# Side-chain replacements in a minibinder against SoxS

The target was the regulatory protein SoxS from Enterobacterales, in a sequence that may represent only one domain.

Target sequence: MQITPLLRELIVSSLALAERYEPGSRDERIYELILDEIRGMTVLPFGLLEPRSEALRRLCHKVREMPGEVWSSQQAAKESNMSERTLNRHFQQQTTLTWSEWVRRAKLMEALVRLAQGQSVLRVALDLGYGSHSAFSAMFRRVMGVAPSDYFRPPA

Starting binder, 64 residues: MSKYTFKVHVYDSEDKNGPVERILVIGIDEDGNQSQVQASLYYNFSLSKRRKDLRKVLEFLLKN

Modelled complex:
């Protein structure tokens, strides 16, 4: 998508302002409106909420630090001293996702960054712990609704 | 007319600095060349720091 004329003018105005740091100012209101416009541009049909409990946040941080590892619900449950059932129940209550759904989306976000930087689909697939280009592409399609090559296809 | 199409991803996260809103913008030109920019807007940081981090995203969006 392209940015709207409204968003463009807000950005231009914001970049021309002096760095004023007062709460409630016009600059703060322009900043907040810009963020609202950017949030409305999001392409993904889903968010990626962090869990609130410290134990579950630590698991999520480990996934981001080591996205190439296999993060099965069994492994995560063992790491957090929970049963798989308890892990998934708490994770769903706090994030609306099961552990495996959350991990899949977290790896997708990392993949988007790497693909945008020009890494090959195969390289990204292997680095994120997928056994093949096709396994990664199937995951990507499941979450994004299109193959990686189609996602980066220019508009008409 | 613009030669770039943007794909925007906004999501909440958390790291050592606390809760954060992350923005990833991917720009794709007519030839399929791609570039990206990210911002990390920590909720506990001052407006000044958050505006500084957002600036590069704003400048990137204007390339359209």
């Amino acid at each position: 998508m392209q940015i709207t004329p409204l968003l463009r003018e807000l950005i231009v105005s914001s970049l021309a302002l002096a760095e004023r740091y007062e709460p409630g100012s016009r600059d703060e209101r322009i900043y907040e409106l810009i963020l609202d416009e950017i949030r409305g541009m999001t392409v993904l049909p889903f968010g990626l909420l962090e869990p609130r409990s410290e134990a579950l946040r630590r698991l999520c941080h480990k996934v981001r630090e080591m996205p190439g590892e296999v993060w099965s619900s069994q492994q995560a449950a063992k790491e957090s001293n929970m049963s798989e059932r308890t892990l998934n129940r708490h994770f769903q209550q706090q994030t609306t996702l099961t552990w495996s759904e959350w991990v899949r989306r977290a790896k997708l976000m990392e993949a988007l960054v790497r693909l945008a930087q020009g890494q090959s689909v195969l390289r990204v697939a292997l680095d994120l712990g997928y056994g093949s280009h096709s396994a990664f592409s199937a995951m990507f399609r499941r979450v994004m609704g299109v193959a990686p090559s189609d996602y980066f296809r220019p508009p008409a | 007319m613009s030669k770039y199409t943007f794909k925007v991803h906004v999501y909440d996260s958390e790291d050592k600095n606390g809760p954060v809103e992350r923005i990833l913008v991917i720009g794709i030109d007519e030839d399929g060349n791609q570039s990206q920019v990210q911002a990390s807007l920590y909720y506990n940081f001052s407006l000044s720091k958050r505006r500084k981090d957002l600036r590069k995203v704003l400048e990137f969006l204007l390339k359209n």

The site on the target included a largely nonpolar helical surface (Ile11, Leu15, Tyr31, Leu35, Ile38) with Arg39 alongside, a loop at Thr42 to Leu44, and a patch formed by Met109, Leu112, Val113, Ala116, Tyr151 and Phe152. The binder met it with three strands and a helix. All structures and binding effects were computational predictions, and none was measured. Each candidate was made from, and compared with, the baseline, meaning the best design up to that point. Replacements always refer to the binder.

(1) Carrying p.Lys7Glu + p.Gln34Arg + p.Ser48Asp, the binder was predicted to be about unchanged in binding. On its first strand, Glu7 still hydrogen-bonded to target Tyr151, whose backbone the lysine had engaged. On the third strand, Arg34 bonded to that backbone, giving up the glutamine's contacts with target Leu115, Ala116 and Phe152. Binder position 48, in the helix, remained peripheral. Gains and losses may have cancelled, and the baseline was kept.

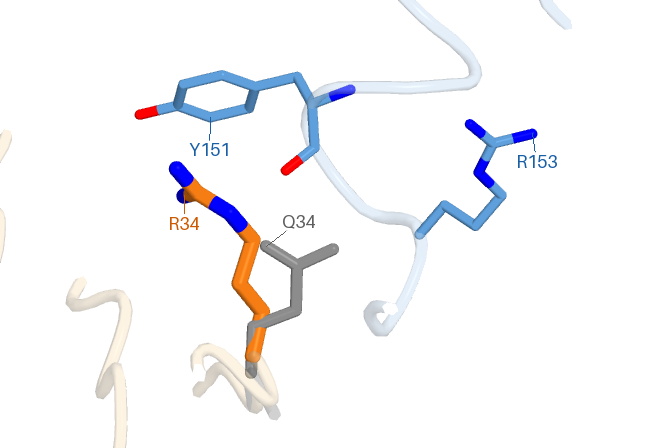
Position 34 in p.Gln34Arg, with the old binder laid onto the new pose, showing the old side chain in gray, the new one in orange, and target Tyr151 and Arg153 in blue. Throughout, dashed lines are the polar contacts of just the one model drawn; the text follows the consensus of the predictions, so the two can differ.

(2) Under p.Glu30Asp + p.Asn64Ser, the modelled interface became neither clearly stronger nor weaker. Both positions lay in binder loops. The shorter Asp30 lost a glancing contact with target Pro154. Ser64 kept the backbone hydrogen bond to target Arg8 and bonded to it through the side chain too, but lost the asparagine's packing against target Gln2. These exchanges at the margins were not carried forward.

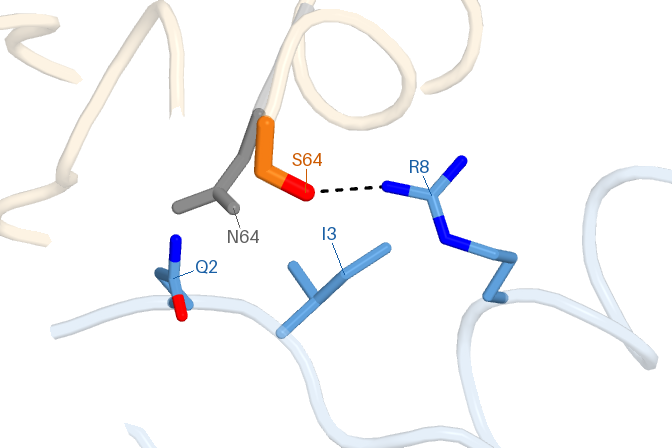
The replacement p.Asn64Ser beside target Gln2, Ile3 and Arg8.

(3) With p.Lys49Glu + p.Arg51Met, the binder was predicted to bind the target more tightly. In the binder helix, Arg51 had rested against target Tyr31, whereas Met51 also reached target Ser14 and Tyr21. Neighbouring binder Arg50 gained a hydrogen bond to target Tyr31. Position 49 made no lasting contact with either charge. A flexible, uncharged methionine plausibly suited the aromatic surroundings, although neither replacement was tested alone. This candidate became the baseline.

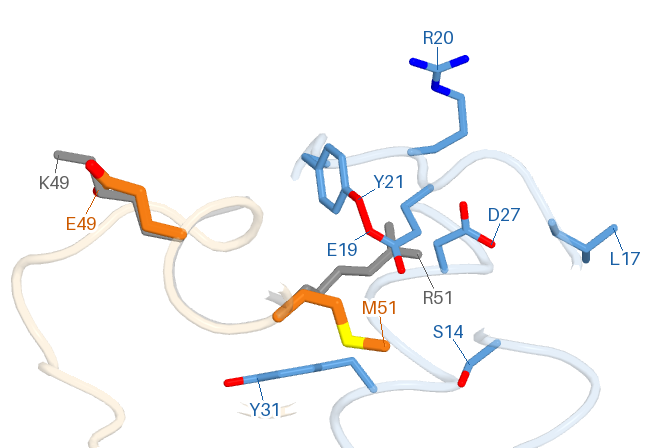
The replacements p.Lys49Glu + p.Arg51Met, with target residues including Ser14, Tyr21 and Tyr31.

(4) The computed effect of p.Glu21Tyr on binding was detrimental. Glu21, on the binder's second strand, had formed a salt bridge with target Arg39, while the neutral tyrosine only grazed that arginine and target Leu35. Binder Val10 also lost contacts with target Ile38 and Thr42. The likely lesson was that a larger side chain could not substitute for a complementary charge. Glutamate was retained.

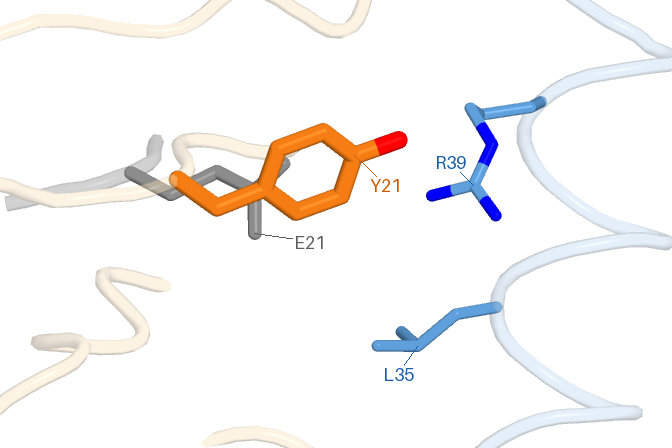
The replacement p.Glu21Tyr near target Leu35 and Arg39.

(5) Carrying p.Ile23Gln, the binder was predicted to be severely impaired in binding. Ile23, on its second strand, had packed against target Ile38. The variant could not be placed reliably on the target, so its contacts were unknown. A reasonable inference was that a polar amide, which is costly to bury without hydrogen-bond partners, did not suit this hydrophobic spot. The baseline stood.

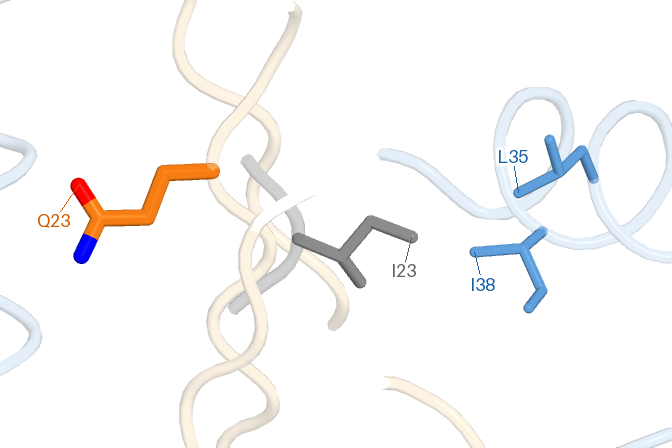
The replacement p.Ile23Gln, laid onto the earlier design's pose, with target Leu35 and Ile38.

(6) Under p.Tyr4Ile + p.Leu58Ile + p.Leu62Pro, the interface was expected to remain about as strong. In the binder helix, Ile58 kept target Ile11 and exchanged target Leu15 for Tyr31 and Ile34. Pro62 lay against target Ile3, without the leucine's packing on target Ile11 and Val12 or its backbone bond to target Arg8. Binder loop position 4 stayed marginal. The nonpolar surface seemed to tolerate rearranged packing, but nothing was adopted.

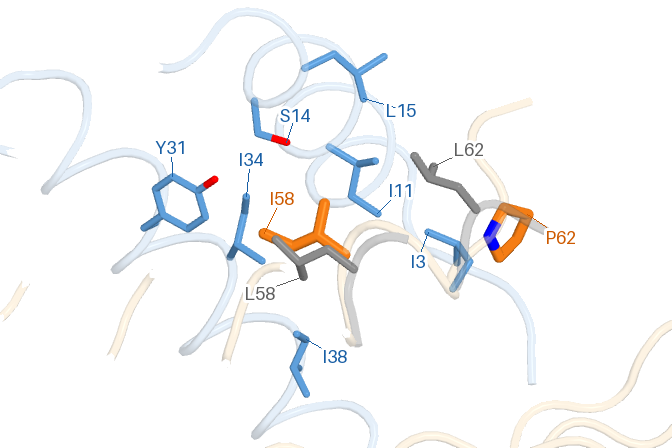
The replacements p.Leu58Ile + p.Leu62Pro among target residues including Ile3, Ile11, Leu15, Tyr31 and Ile34.

(7) With p.Asp29Met + p.Arg50Asp, the binder appeared in the prediction to bind far less tightly. Binder Asp29, on the second strand, had only brushed target Pro154 and Pro155, but binder Arg50 had both packed against and hydrogen-bonded to target Tyr31. A short, acidic aspartate would probably struggle to do the same. However, no dependable pose emerged, and the two replacements were not separated. Both were discarded.

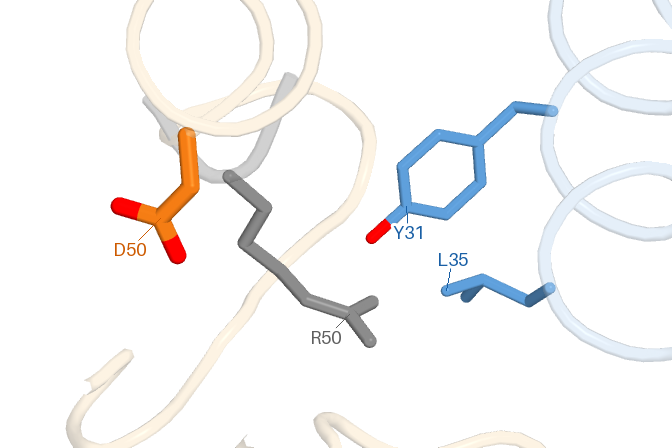
The replacement p.Arg50Asp, laid onto the earlier design's pose, with target Tyr31 and Leu35.

(8) The predicted effect of p.Asp12Glu + p.Ser35Gly on binding was essentially neutral. On the binder's first strand, either acid at position 12 merely skimmed the target around Leu48 and Leu49. On the third strand, neither serine nor glycine at position 35 held a stable contact. The result was consistent with both positions contributing little, and the baseline was unchanged.

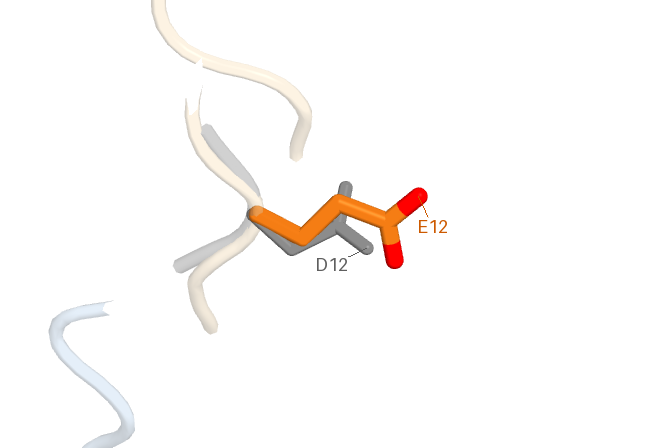
The replacement p.Asp12Glu, with the old binder laid onto the new pose and no target residue near enough to draw.

(9) Carrying p.His9Asn, the binder was computed to be impaired in binding. His9, on its first strand, had packed among target Val43, Leu112 and Tyr151 and hydrogen-bonded to the tyrosine. Asn9 rested only on target Leu44. Asparagine can mimic some of histidine's hydrogen bonding, but here it apparently lacked the reach and flat surface of the ring. Histidine was kept.

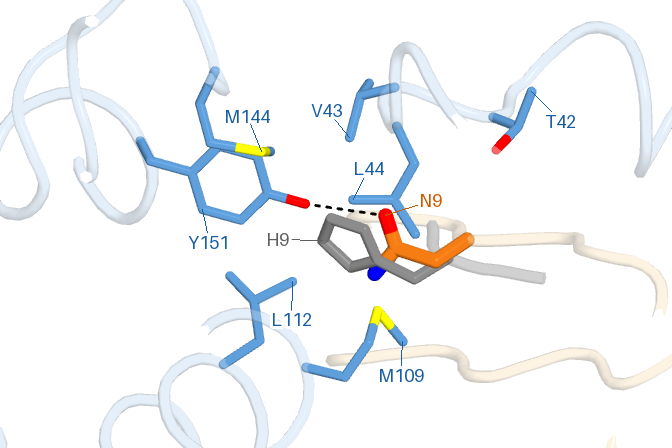
The replacement p.His9Asn amid target residues including Val43, Leu44, Leu112 and Tyr151.

(10) Under p.Lys7Ile, the predicted interface became weaker. Binder Lys7 had lain against target Tyr151, whereas isoleucine engaged target Val43, Leu112, Val113 and Ala116. The binder shifted, its Thr5 leaving target Met1 and Pro155 and its His9 leaving target Leu112. The new hydrophobic packing thus seemed to come at the expense of the strand's overall fit, and it was not retained.

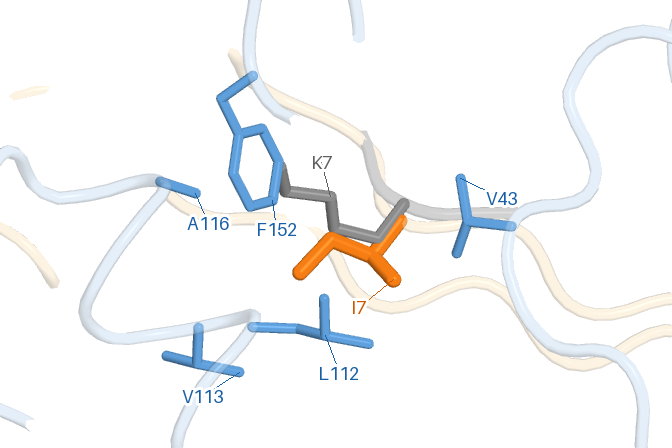
The replacement p.Lys7Ile, with the old binder laid onto the new pose, beside target Val43, Leu112, Val113, Ala116 and Phe152.

(11) With p.Tyr11Met, the binder was expected to bind less tightly. Both side chains at this first-strand position packed against target Met109, so the contacts did not explain the difference. A rigid aromatic ring may simply have offered a better surface than a flexible thioether. Tyrosine remained in the baseline.

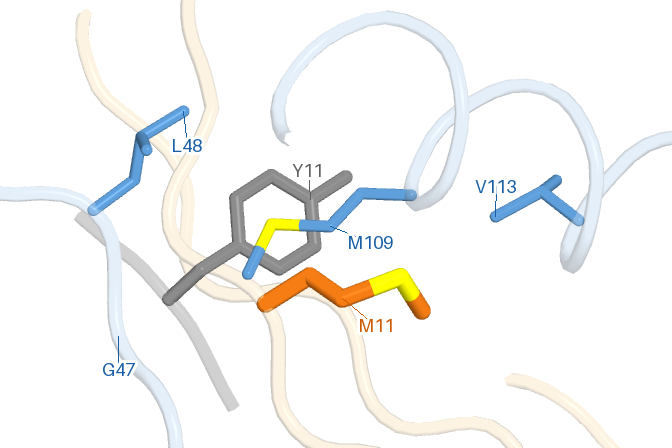
The replacement p.Tyr11Met near target Gly47, Leu48, Met109 and Val113.

(12) The modelled effect of p.His9Glu + p.Arg50Phe on binding was strongly detrimental. The candidate removed binder His9 and Arg50, which had each combined packing with a hydrogen bond, to target Tyr151 and Tyr31 respectively. Glutamate presumably brought charge into largely nonpolar surroundings, while phenylalanine could not supply arginine's hydrogen bond. The pose was too uncertain to confirm either explanation, and the baseline stood.

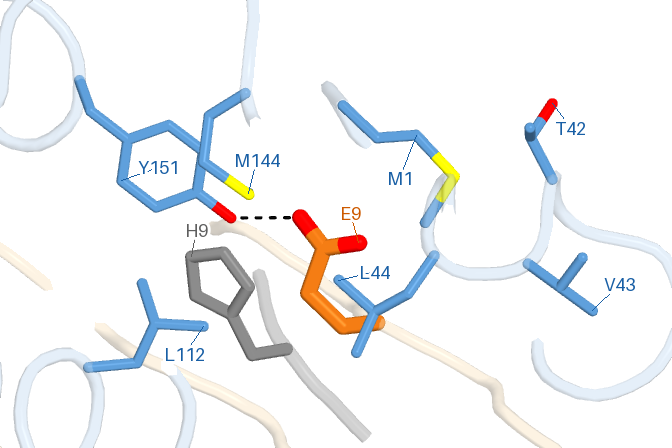
The replacement p.His9Glu, with target residues including Val43, Leu44, Leu112 and Tyr151.

(13) Carrying p.Ser13Asn + p.Glu21Trp, the binder was impaired in predicted binding. On its first strand, Asn13 preserved the serine's hydrogen bond to target Arg64 and added packing there. Binder Trp21 packed against target Leu35 and Arg39, but the salt bridge was gone, as was the bond from binder Arg50 to target Tyr31. The parallel with candidate 4 pointed to the missing charge, without excluding a contribution from Asn13. Neither replacement was kept.

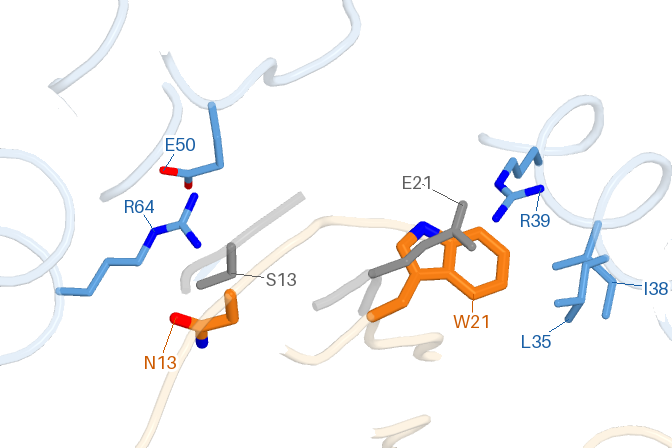
The replacements p.Ser13Asn + p.Glu21Trp, with target Leu35, Ile38, Arg39, Glu50 and Arg64.

(14) Under p.Tyr4Arg + p.Val10Met + p.Leu24Gly, the computed interface became much weaker. On the binder's second strand, Gly24 lost the leucine's packing against target Leu112 and Val113. On the first, Met10 reached target Leu35 but lost the valine's backbone bond to target Thr42, and binder Val8 lost its backbone pairing with target Val43. Binder position 4 still only grazed target Gln2. Missing packing and a disturbed strand could both have contributed, and the candidate was set aside.

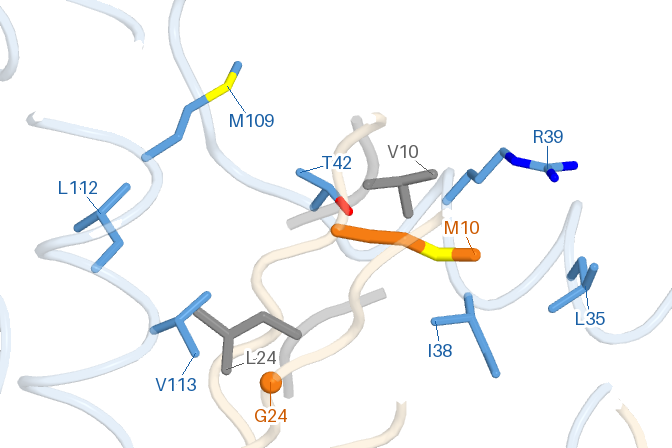
The replacements p.Val10Met + p.Leu24Gly, with target residues including Leu35, Thr42, Leu112 and Val113.

(15) With p.Gln34Arg, the binder was predicted to bind more tightly. In the baseline, binder Gln34 had contacted only target Phe152. Arginine kept that contact, packed against target Ala116 and hydrogen-bonded to the backbone of target Leu115, probably helped by its long chain and donor-rich tip. The same replacement had made a different contact in candidate 1, where its companions or the earlier baseline may have masked its value. It now entered the baseline.

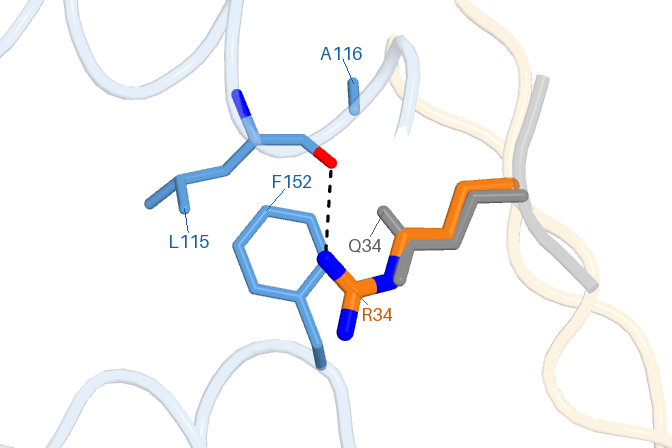
The replacement p.Gln34Arg beside target Leu115, Ala116 and Phe152.

(16) The predicted effect of p.Val20Ala + p.Ile28Met + p.Asn64Ser on binding was favorable. On the binder's second strand, Met28 extended the isoleucine's contact with target Phe152 to Arg153 and Pro154, while position 20 made no sustained contact before or after. Binder Ser64 packed against target Gln2 and hydrogen-bonded to target Arg8, residues the asparagine had only brushed. That serine had brought no net gain in candidate 2, which suggested a role for methionine without isolating it. All three replacements were adopted.

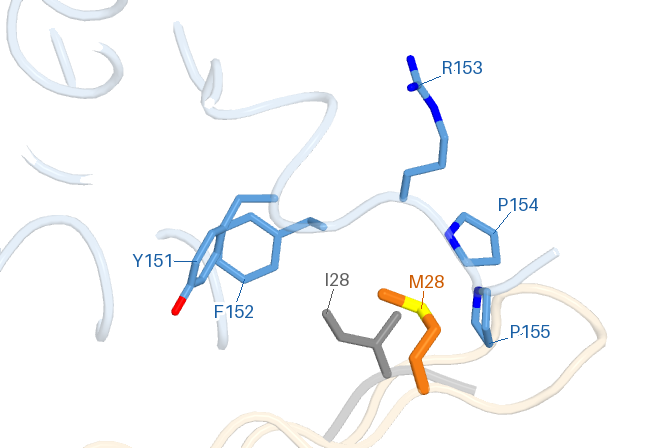
The replacement p.Ile28Met alongside target Tyr151 to Pro155.

Candidate 16 was the best design overall. It carried p.Val20Ala + p.Ile28Met + p.Gln34Arg + p.Lys49Glu + p.Arg51Met + p.Asn64Ser, had a confidently modelled interface, and was predicted to bind far better than the starting binder.

Final sequence: MSKYTFKVHVYDSEDKNGPAERILVIGMDEDGNRSQVQASLYYNFSLSERMKDLRKVLEFLLKS

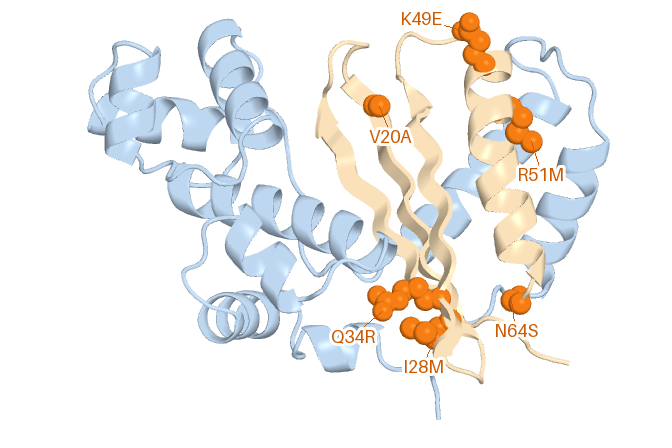
The whole final complex, with the target in pale blue, the binder in pale orange, and side chains that differ from the start as orange spheres.

Taken together, the predictions favored a binder whose first strand made backbone hydrogen bonds to target Thr42 and Val43. Along that strand they preferred Lys7 to isoleucine beside target Tyr151, the hydrogen-bonding ring of His9 to asparagine, and aromatic Tyr11 to methionine against target Met109. On the second strand they favored acidic Glu21 opposite target Arg39, hydrophobic Ile23 against target Ile38 and, less certainly, Leu24 against target Leu112 and Val113. On the third they favored the long hydrogen-bond donor Arg34, the only gain traced to a single replacement.

Combined replacements gave more tentative support to binder Arg50 and Met51 around target Tyr31, binder Met28 along target Phe152 to Pro154, and small, polar binder Ser64 beside target Arg8. The predictions argued against trading the salt bridge for aromatic bulk, placing polar groups on hydrophobic contacts, shortening well-packed side chains, and adding local contacts at the cost of the first strand's fit.